Target, a YbjN domain-containing protein from Chloroflexota: MSELFDTLKSFFFNDEWFYIEVDDRPLLRLNHWGENGRFSCQAEINENQKIFYFYSYFPVNVPPEKRSQIAELITRINYGMRVGNFELDYEDGEVRFKTSIDVENVDLSQALVSNHVYANVWTMDRYLSALFAVIYGNISPQEAADQIEE

Starting nanobody, numbered sequentially along the chain: QVQLQESGGGLVQAGGSLRLSCAASEHILNHILDGWFRQAPGKEREFVAAISWGNGITYYADSVKGRFTISRDNAKRTQYLQMSSLKPEDTAVYYCAALSLDEESDDELGFSYWGQGTQVTVSS

Predicted starting complex, target first:
């Protein structure tokens, strides 16, 4: 449905995001500048299922020897997540944070889009240093997770 | 066509210090991370240090923690590796690297741009 996708485009335009529309597909590519770093994002509508997905991508693929530790880190972090979750692709080491909402038979409001987008990018921004610390800093997953908790 | 150029390598006695520099030929768009790697003869290239662009958070391999310091001067488009308390085991070719969202890496290490390398030799 182009209506859901128009709602996304309207939100990002009004909120002054620069985005690239992928050739008549319900997919936008964006970037976010957070306090702790910069990362790419995607906003997507599944037209058939009426689902809004937002993804933020960790900027480095996890090397094979660190994937089990990153898997443990994101498992520890995800357990306490109220909205969204981290995902690790074991095949190539890609890490992303996903928020999604089923809007079948409901309106996708600007406020709902805003909440899902910003919950997503603020979470990725918050955990950038923990992910880097496990990959490069030789910090255990438990210690990295504990350092982010208040 | 960003080019990175290292300088400051050389021969130094154990316990000594060196400062490596890495200058970028132009501004790196969507810059994420700067780093240093090293490669000793017959070994694979290994991580040494990294610094996050925006917030300046630093990361170090255990073997250099407390002895090496990475830093950056954005006005000069230059990153630095201050090495102190050098050991013969630090002997290697040192490479600077940079990660950008706008440039995919074909490299296993994931960095977009690499310097040519500078030799550091630590004699006992």
């Amino acid at each position: 449905m182009s209506e859901l996708f128009d709602t996304l485009k309207s939100f990002f335009f009004n909120d002054e995001w620069f985005y690239i529309e992928v050739d008549d597909r319900p997919l936008l590519r964006l970037n976010h500048w957070g306090e702790n770093g910069r990362f790419s994002c995607q906003a997507e509508i599944n037209e058939n299922q009426k689902i809004f997905y937002f993804y933020s991508y960790f900027p480095v693929n996890v090397p094979p020897e660190k994937r089990s530790q990153i898997a443990e880190l994101i498992t520890r972090i995800n357990y306490g997540m109220r909205v969204g979750n981290f995902e690790l692709d074991y095949e190539d080491g890609e890490v992303r944070f996903k928020t999604s909402i089923d809007v079948e038979n409901v309106d996708l409001s600007q406020a709902l889009v805003s909440n899902h987008v910003y919950a997503n990018v603020w979470t990725m921004d918050r955990y950038l240093s923990a992910l880097f610390a496990v990959i490069y800093g030789n910090i255990s997953p438990q210690e990295a997770a504990d350092q982010i908790e208040e | 066509q960003v080019q990175l150029q290292e300088s400051g390598g050389g021969l130094v006695q154990a316990g000594g210090s060196l400062r490596l520099s890495c200058a970028a030929s132009e501004h790196i768009l969507n810059h994420i991370l700067d780093g240093w790697f090293r490669q000793a003869p017959g070994k694979e290239r290994e991580f040494v240090a990294a610094i996050s662009w925006g917030n300046g958070i630093t990361y170090y391999a255990d073997s250099v923690k407390g002895r090496f310091t990475i830093s950056r001067d954005n006005a000069k488009r230059t990153q630095y590796l201050q090495m102190s308390s050098l050991k013969p085991e630090d002997t290697a070719v040192y490479y600077c690297a940079a990660l950008s969202l706008d440039e995919e890496s074909d490299d296993e290490l994931g960095f977009s741009y690499w310097g040519q390398g500078t030799q550091v030799t630590v004699s006992s």

All structures and changes in binding reported here are predicted, not measured.

## Round 1

The binder receives L101→N + L109→P, and predicted binding declines. In CDR3, L101 rests against target R38 and F39, while L109 only grazes target Y136. The variant cannot be placed reliably. Lost hydrophobic contact or a proline-constrained loop could be responsible.

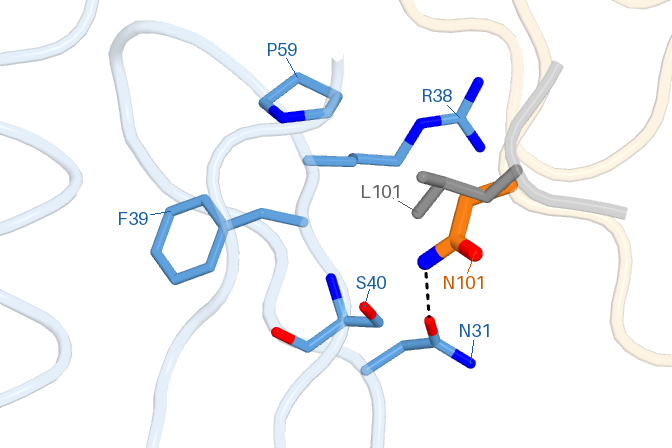
L101→N near target R38 and F39, with the old side chain gray, the new one orange and target residues blue. Only one of the repeated predictions is pictured each time, with dashes for its possible hydrogen bonds; the text follows the consensus of the predictions, so the two can differ.

## Round 2

With L33→F + W53→F, the binder is predicted to hold the target far less firmly. L33 in CDR1 lies against target Y136, whereas W53 in CDR2 has no consistent contact. The new pose is uncertain, though crowding at 33 is a plausible cause.

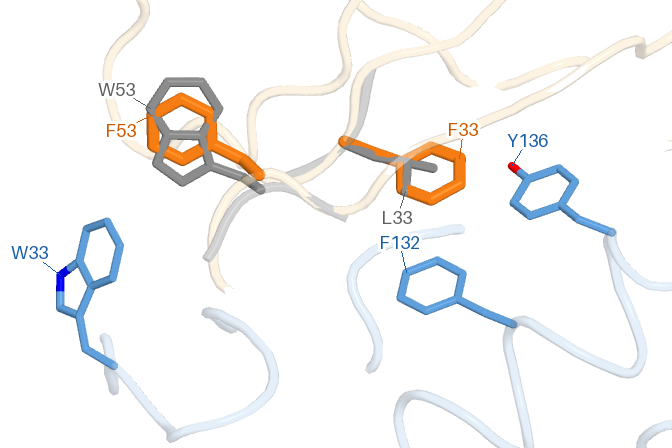
L33→F + W53→F, overlaid on the earlier pose, near target W33, F132 and Y136.

## Round 3

With N30→W in place, modelled binding is about the same. Binder N30 in CDR1 brushes target N31, W33 and R38. Tryptophan lies more fully against N31 and R38, but the added contact brings no clear benefit, so the starting sequence remains the working design.

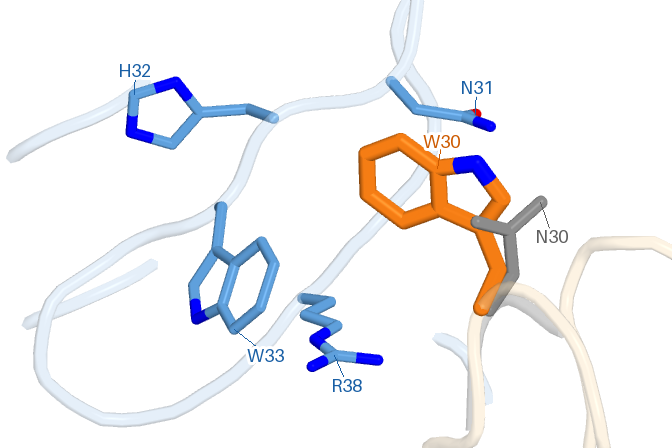
N30→W beside target N31, W33 and R38.

## Round 4

For N30→A + L33→I, predicted binding is much lower, and no dependable pose emerges. Alanine removes a lightly engaged amide from CDR1. Isoleucine branches closer to the backbone than leucine and may fit poorly against target Y136, although the two effects cannot be separated.

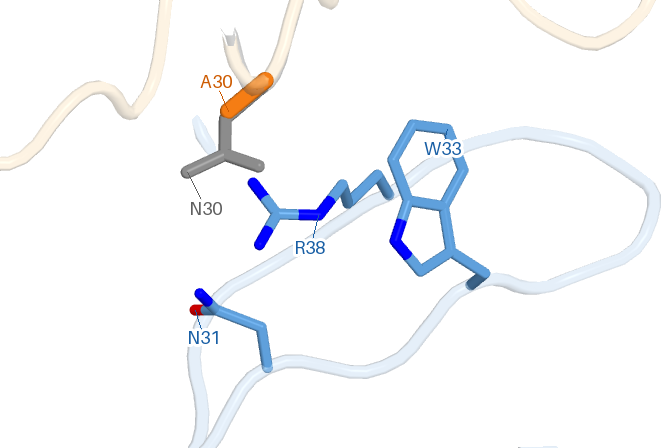
N30→A, overlaid on the earlier pose, near target N31, W33 and R38.

## Round 5

For the N30→F + Y59→I variant, computed affinity falls. Binder Y59 in CDR2 covers the target's helical residues F132, A133 and Y136. Isoleucine may cover that patch less well than a flat ring, but the pose is unresolved and position 30 changes too.

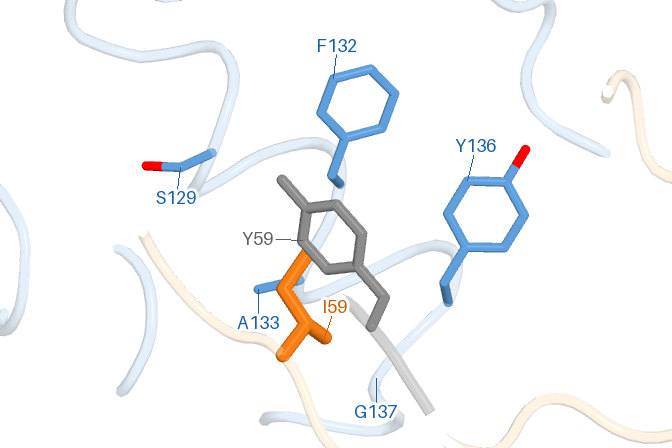
Y59→I beside target F132, A133 and Y136.

## Round 6

The mutations N30→H + N55→S + F111→T bring a predicted decline. Binder N55 hydrogen-bonds to the backbone of target N36, and F111 in CDR3 leans on target Y136. Smaller replacements might reach neither, though the variant's placement is too uncertain to tell.

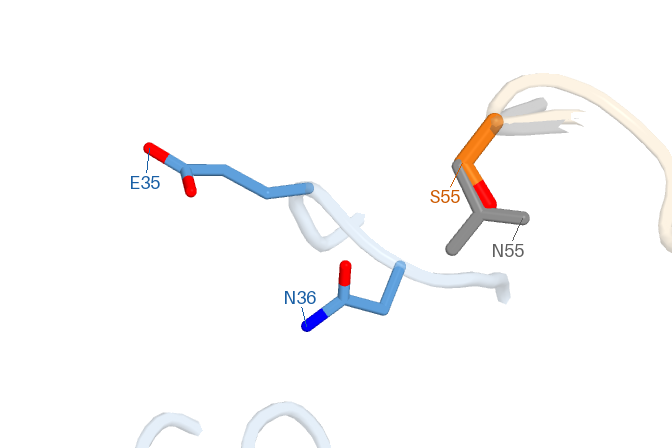
N55→S, overlaid on the earlier pose, near target E35 and N36.

## Round 7

With H31→L + I57→A, the binder is expected to grip more firmly, and this becomes the working design. Binder H31 has no stable contact, whereas L31 makes a backbone hydrogen bond to target R38. A57 gives up isoleucine's faint touch on target S129.

Elsewhere, binder I32 trades target R38 for F132, N55 loses its bond to the target N36 backbone, and Y59 leaves target Y136. The loops seem to resettle, and neither mutation can be credited alone.

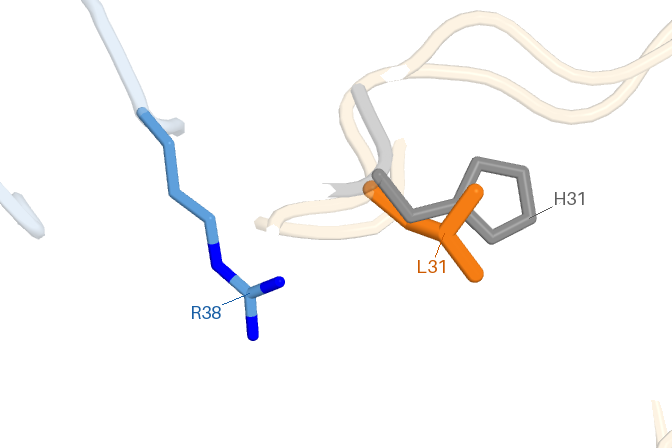
H31→L beside target R38.

## Round 8

With L33→Y in place, predicted binding is far weaker than for the working design. Binder L33 nestles against target F132 and Y136, and tyrosine leaves no trustworthy pose. This aromatic surface appears to suit leucine's shape better than a larger, rigid ring.

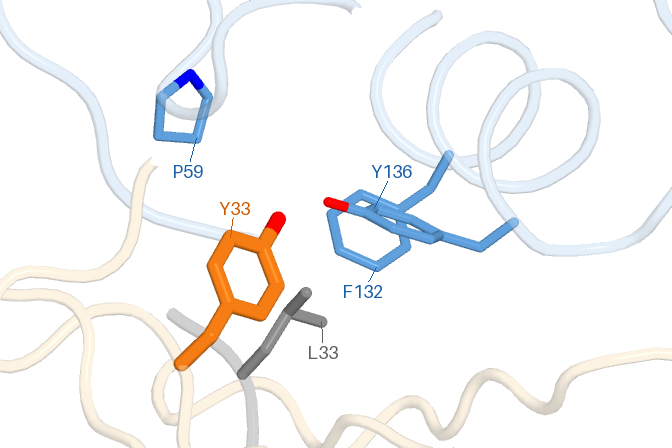
L33→Y near target P59, F132 and Y136.

## Round 9

For S52→Q, modelled binding is much higher, and the mutation is carried forward. Binder S52 in CDR2 scarcely reaches target N36. Glutamine hydrogen-bonds to the N36 backbone and to target S129 while lying against F132, and binder Y59 regains target Y136. The longer side chain probably helps by bridging a target loop and helix with an amide that can both donate and accept hydrogen bonds.

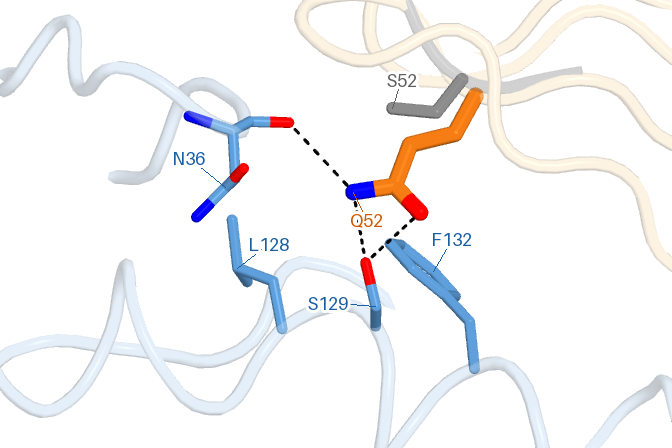
S52→Q among target N36, S129 and F132.

## Round 10

For the L101→M variant, predicted affinity stays level. Both side chains sit against target N31, R38 and F39, suggesting that either flexible hydrophobic residue serves on this strand surface. The working design keeps leucine.

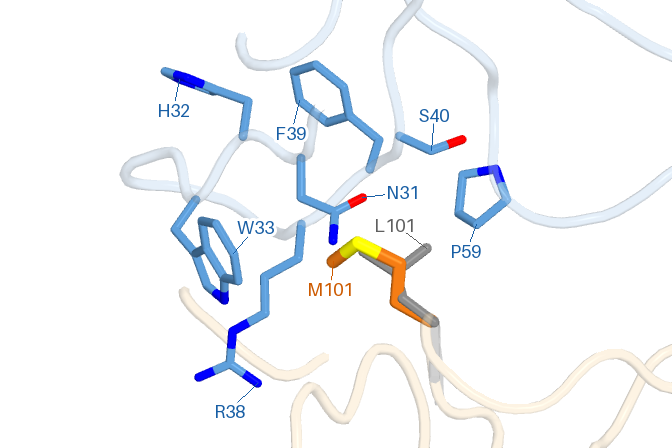
L101→M against target N31, R38 and F39.

## Round 11

The binder takes L33→F + Q52→W + Y59→W, and predicted binding drops sharply. All three positions touch target F132, so enlarging them together may overcrowd it. Tryptophan also lacks the amide that links binder Q52 to target N36 and S129. The resulting pose is unreliable.

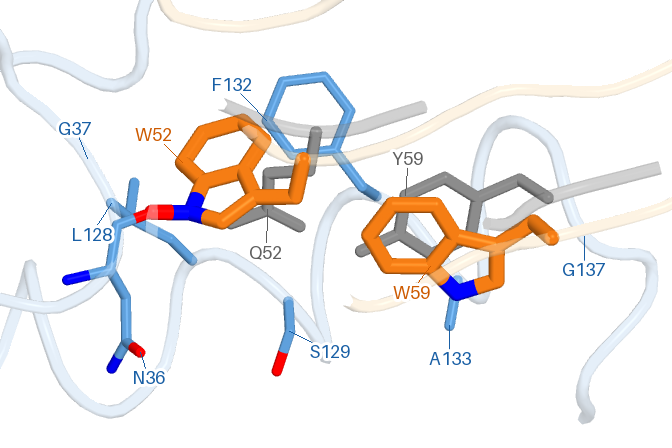
Q52→W + Y59→W near target N36, S129, F132 and A133.

## Round 12

With L33→F + G54→T + L99→M, the modelled hold is much looser. Binder G54 skims target E35 and N36, and L99 in CDR3 skims target P59 and V60. No convincing pose forms. Threonine might strain CDR2, but a ring at 33, facing target F132 and Y136, is again a suspect.

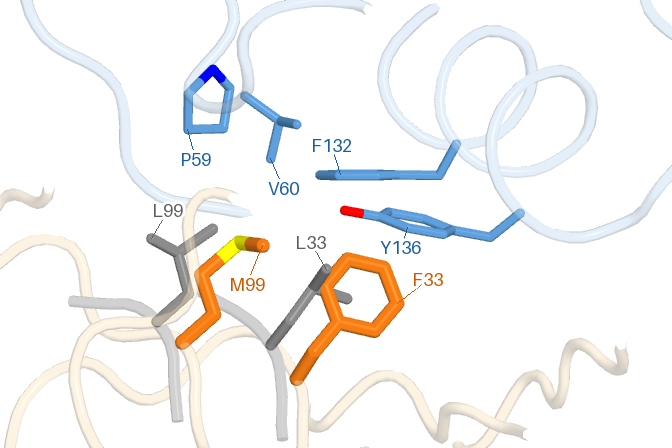
L33→F + L99→M near target P59, V60, F132 and Y136.

## Round 13

With N55→Q in place, computed binding is far weaker. In the working design, binder N55 sits against target N36 and hydrogen-bonds to it and to S129. Glutamine merely brushes target E35 and N36. The amide is unchanged, so the extra methylene probably carries it out of bonding position.

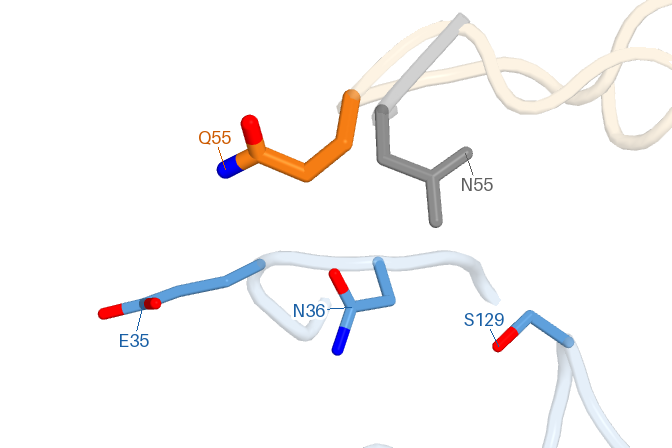
N55→Q near target E35, N36 and S129.

## Round 14

For N30→Q + I32→V + Y59→F, predicted binding is higher, and all three enter the working design. Binder N30 by now touches and hydrogen-bonds to target W33; Q30 keeps both interactions and adds a bond to target N31. V32 retains target P59 and picks up R38.

Binder F59 stays on target F132 and A133 but exchanges Y136 for S129, so the hydroxyl seems dispensable. Binder N55 also gains a backbone-to-backbone bond with target N36. The gain belongs to the set as a whole.

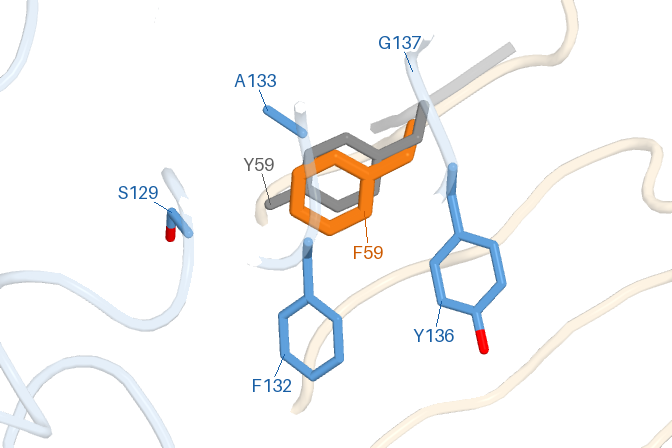
Y59→F beside target S129, F132, A133 and Y136.

## Round 15

For the V32→Y + W53→E + F111→I variant, expected affinity falls steeply. Binder V32 fits against target R38 and P59, W53 now lies on R38, and F111 only grazes target Y136. Glutamate could in principle pair with arginine, but no credible pose results. Crowding at 32 or loss of the ring at 53 may contribute.

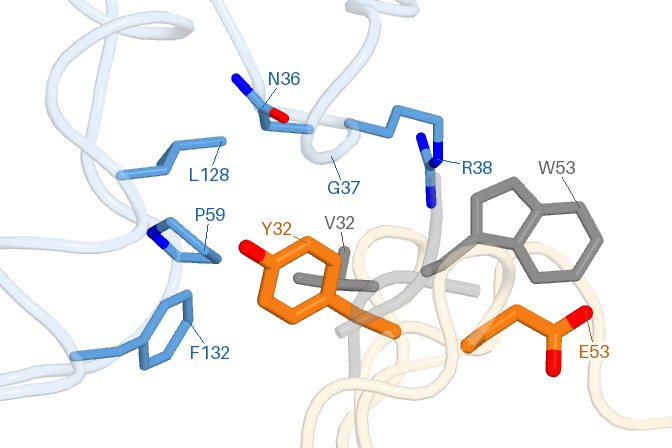
V32→Y + W53→E near target R38, P59 and F132.

## Round 16

The changes Q30→W + G54→N + L101→I give a large predicted decline. Binder W30 touches target N31 and R38 but forfeits glutamine's hydrogen bonds. N54 bonds to the backbone of target E35 and N36, I101 keeps leucine's partners, and F59 gains target Y136.

However, binder V32 loses target R38, Q52 its bond to S129, and N55 its backbone bond with N36. The new contacts apparently fail to replace that network.

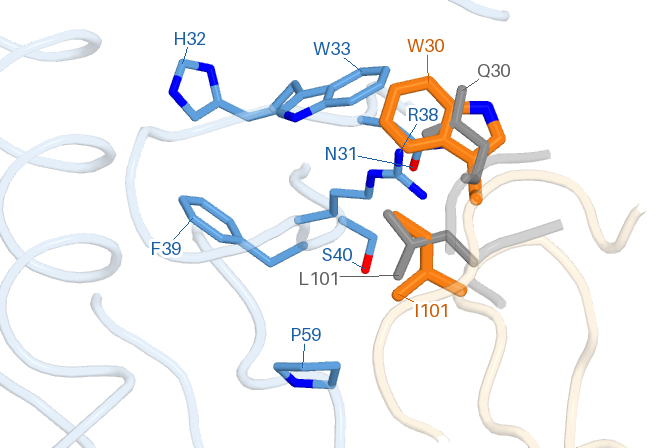
Q30→W + L101→I near target N31, W33, R38 and F39.

## Round 17

With Q30→Y + F59→W + L99→I, the binder is predicted to hold much less firmly. Y30 loses the hydrogen bonds to target N31 and W33. W59 extends to target Y136, I99 stays on target P59 and V60, and binder L109 reaches target N61 and P63. Yet binder V32, Q52 and N55 suffer the same losses as in round 16, suggesting that added bulk shifts the binder away from its polar contacts.

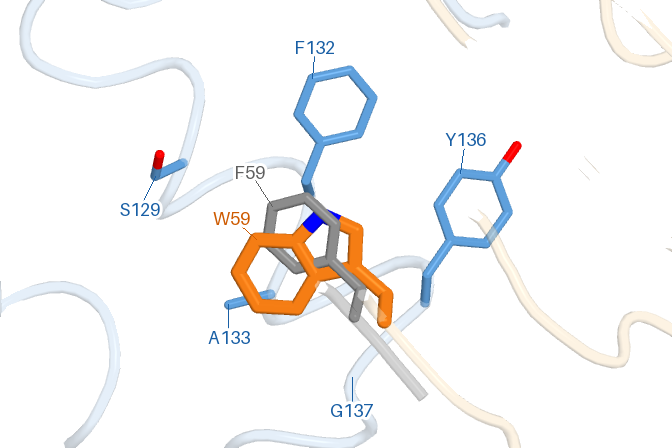
F59→W against target S129, F132, A133 and Y136.

## Round 18

With L33→F in place, modelled binding is far weaker. Leucine's fit against target F132 and Y136 gives way to an indeterminate pose. This mutation alone could therefore account for the declines in rounds 2, 11 and 12, leaving its companions there unjudged.

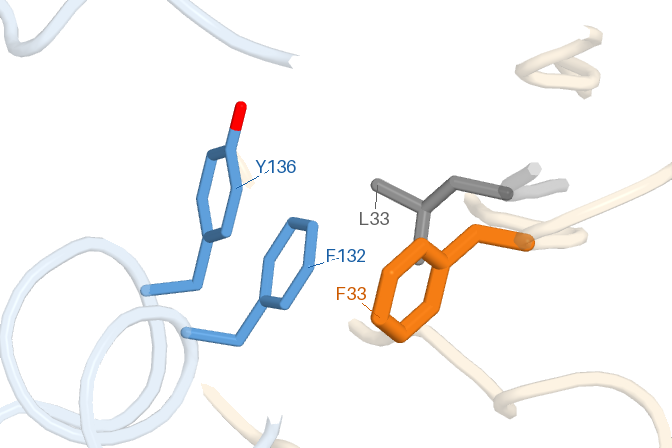
L33→F beside target F132 and Y136.

## What the predictions favor

The best design comes from round 14 and carries N30→Q + H31→L + I32→V + S52→Q + I57→A + Y59→F. Its modelled interface is confident, and its predicted binding is far stronger than at the start.

Final nanobody: QVQLQESGGGLVQAGGSLRLSCAASEHILQLVLDGWFRQAPGKEREFVAAIQWGNGATFYADSVKGRFTISRDNAKRTQYLQMSSLKPEDTAVYYCAALSLDEESDDELGFSYWGQGTQVTVSS

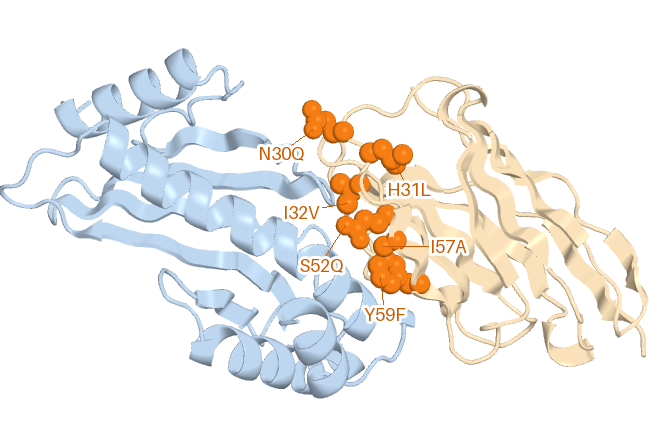
The final complex, with the target pale blue, the binder pale orange and side chains that differ from the start as orange spheres.

On the target helix, the predictions favor closely fitted hydrophobic residues: leucine at binder 33 against F132 and Y136, phenylalanine at 59 over S129, F132 and A133, and framework F47 on Y136. Beside the helix, framework D62 and K65 hydrogen-bond to target N138 and the G137 backbone.

Around target N36 and S129, they favor amides of matched length, glutamine at binder 52 and asparagine at 55. Binder Q30 bonds to target N31 and W33, while the L31 backbone bonds to R38. Binder V32, W53, L99 and leucine or methionine at 101 cover the surface around target R38, F39, P59 and V60.

The clearest things to avoid are phenylalanine or tyrosine at binder 33 and a longer amide at 55. Larger side chains that add contact while hydrogen bonds to target N31, W33, N36 and S129 are lost also fare poorly in these predictions.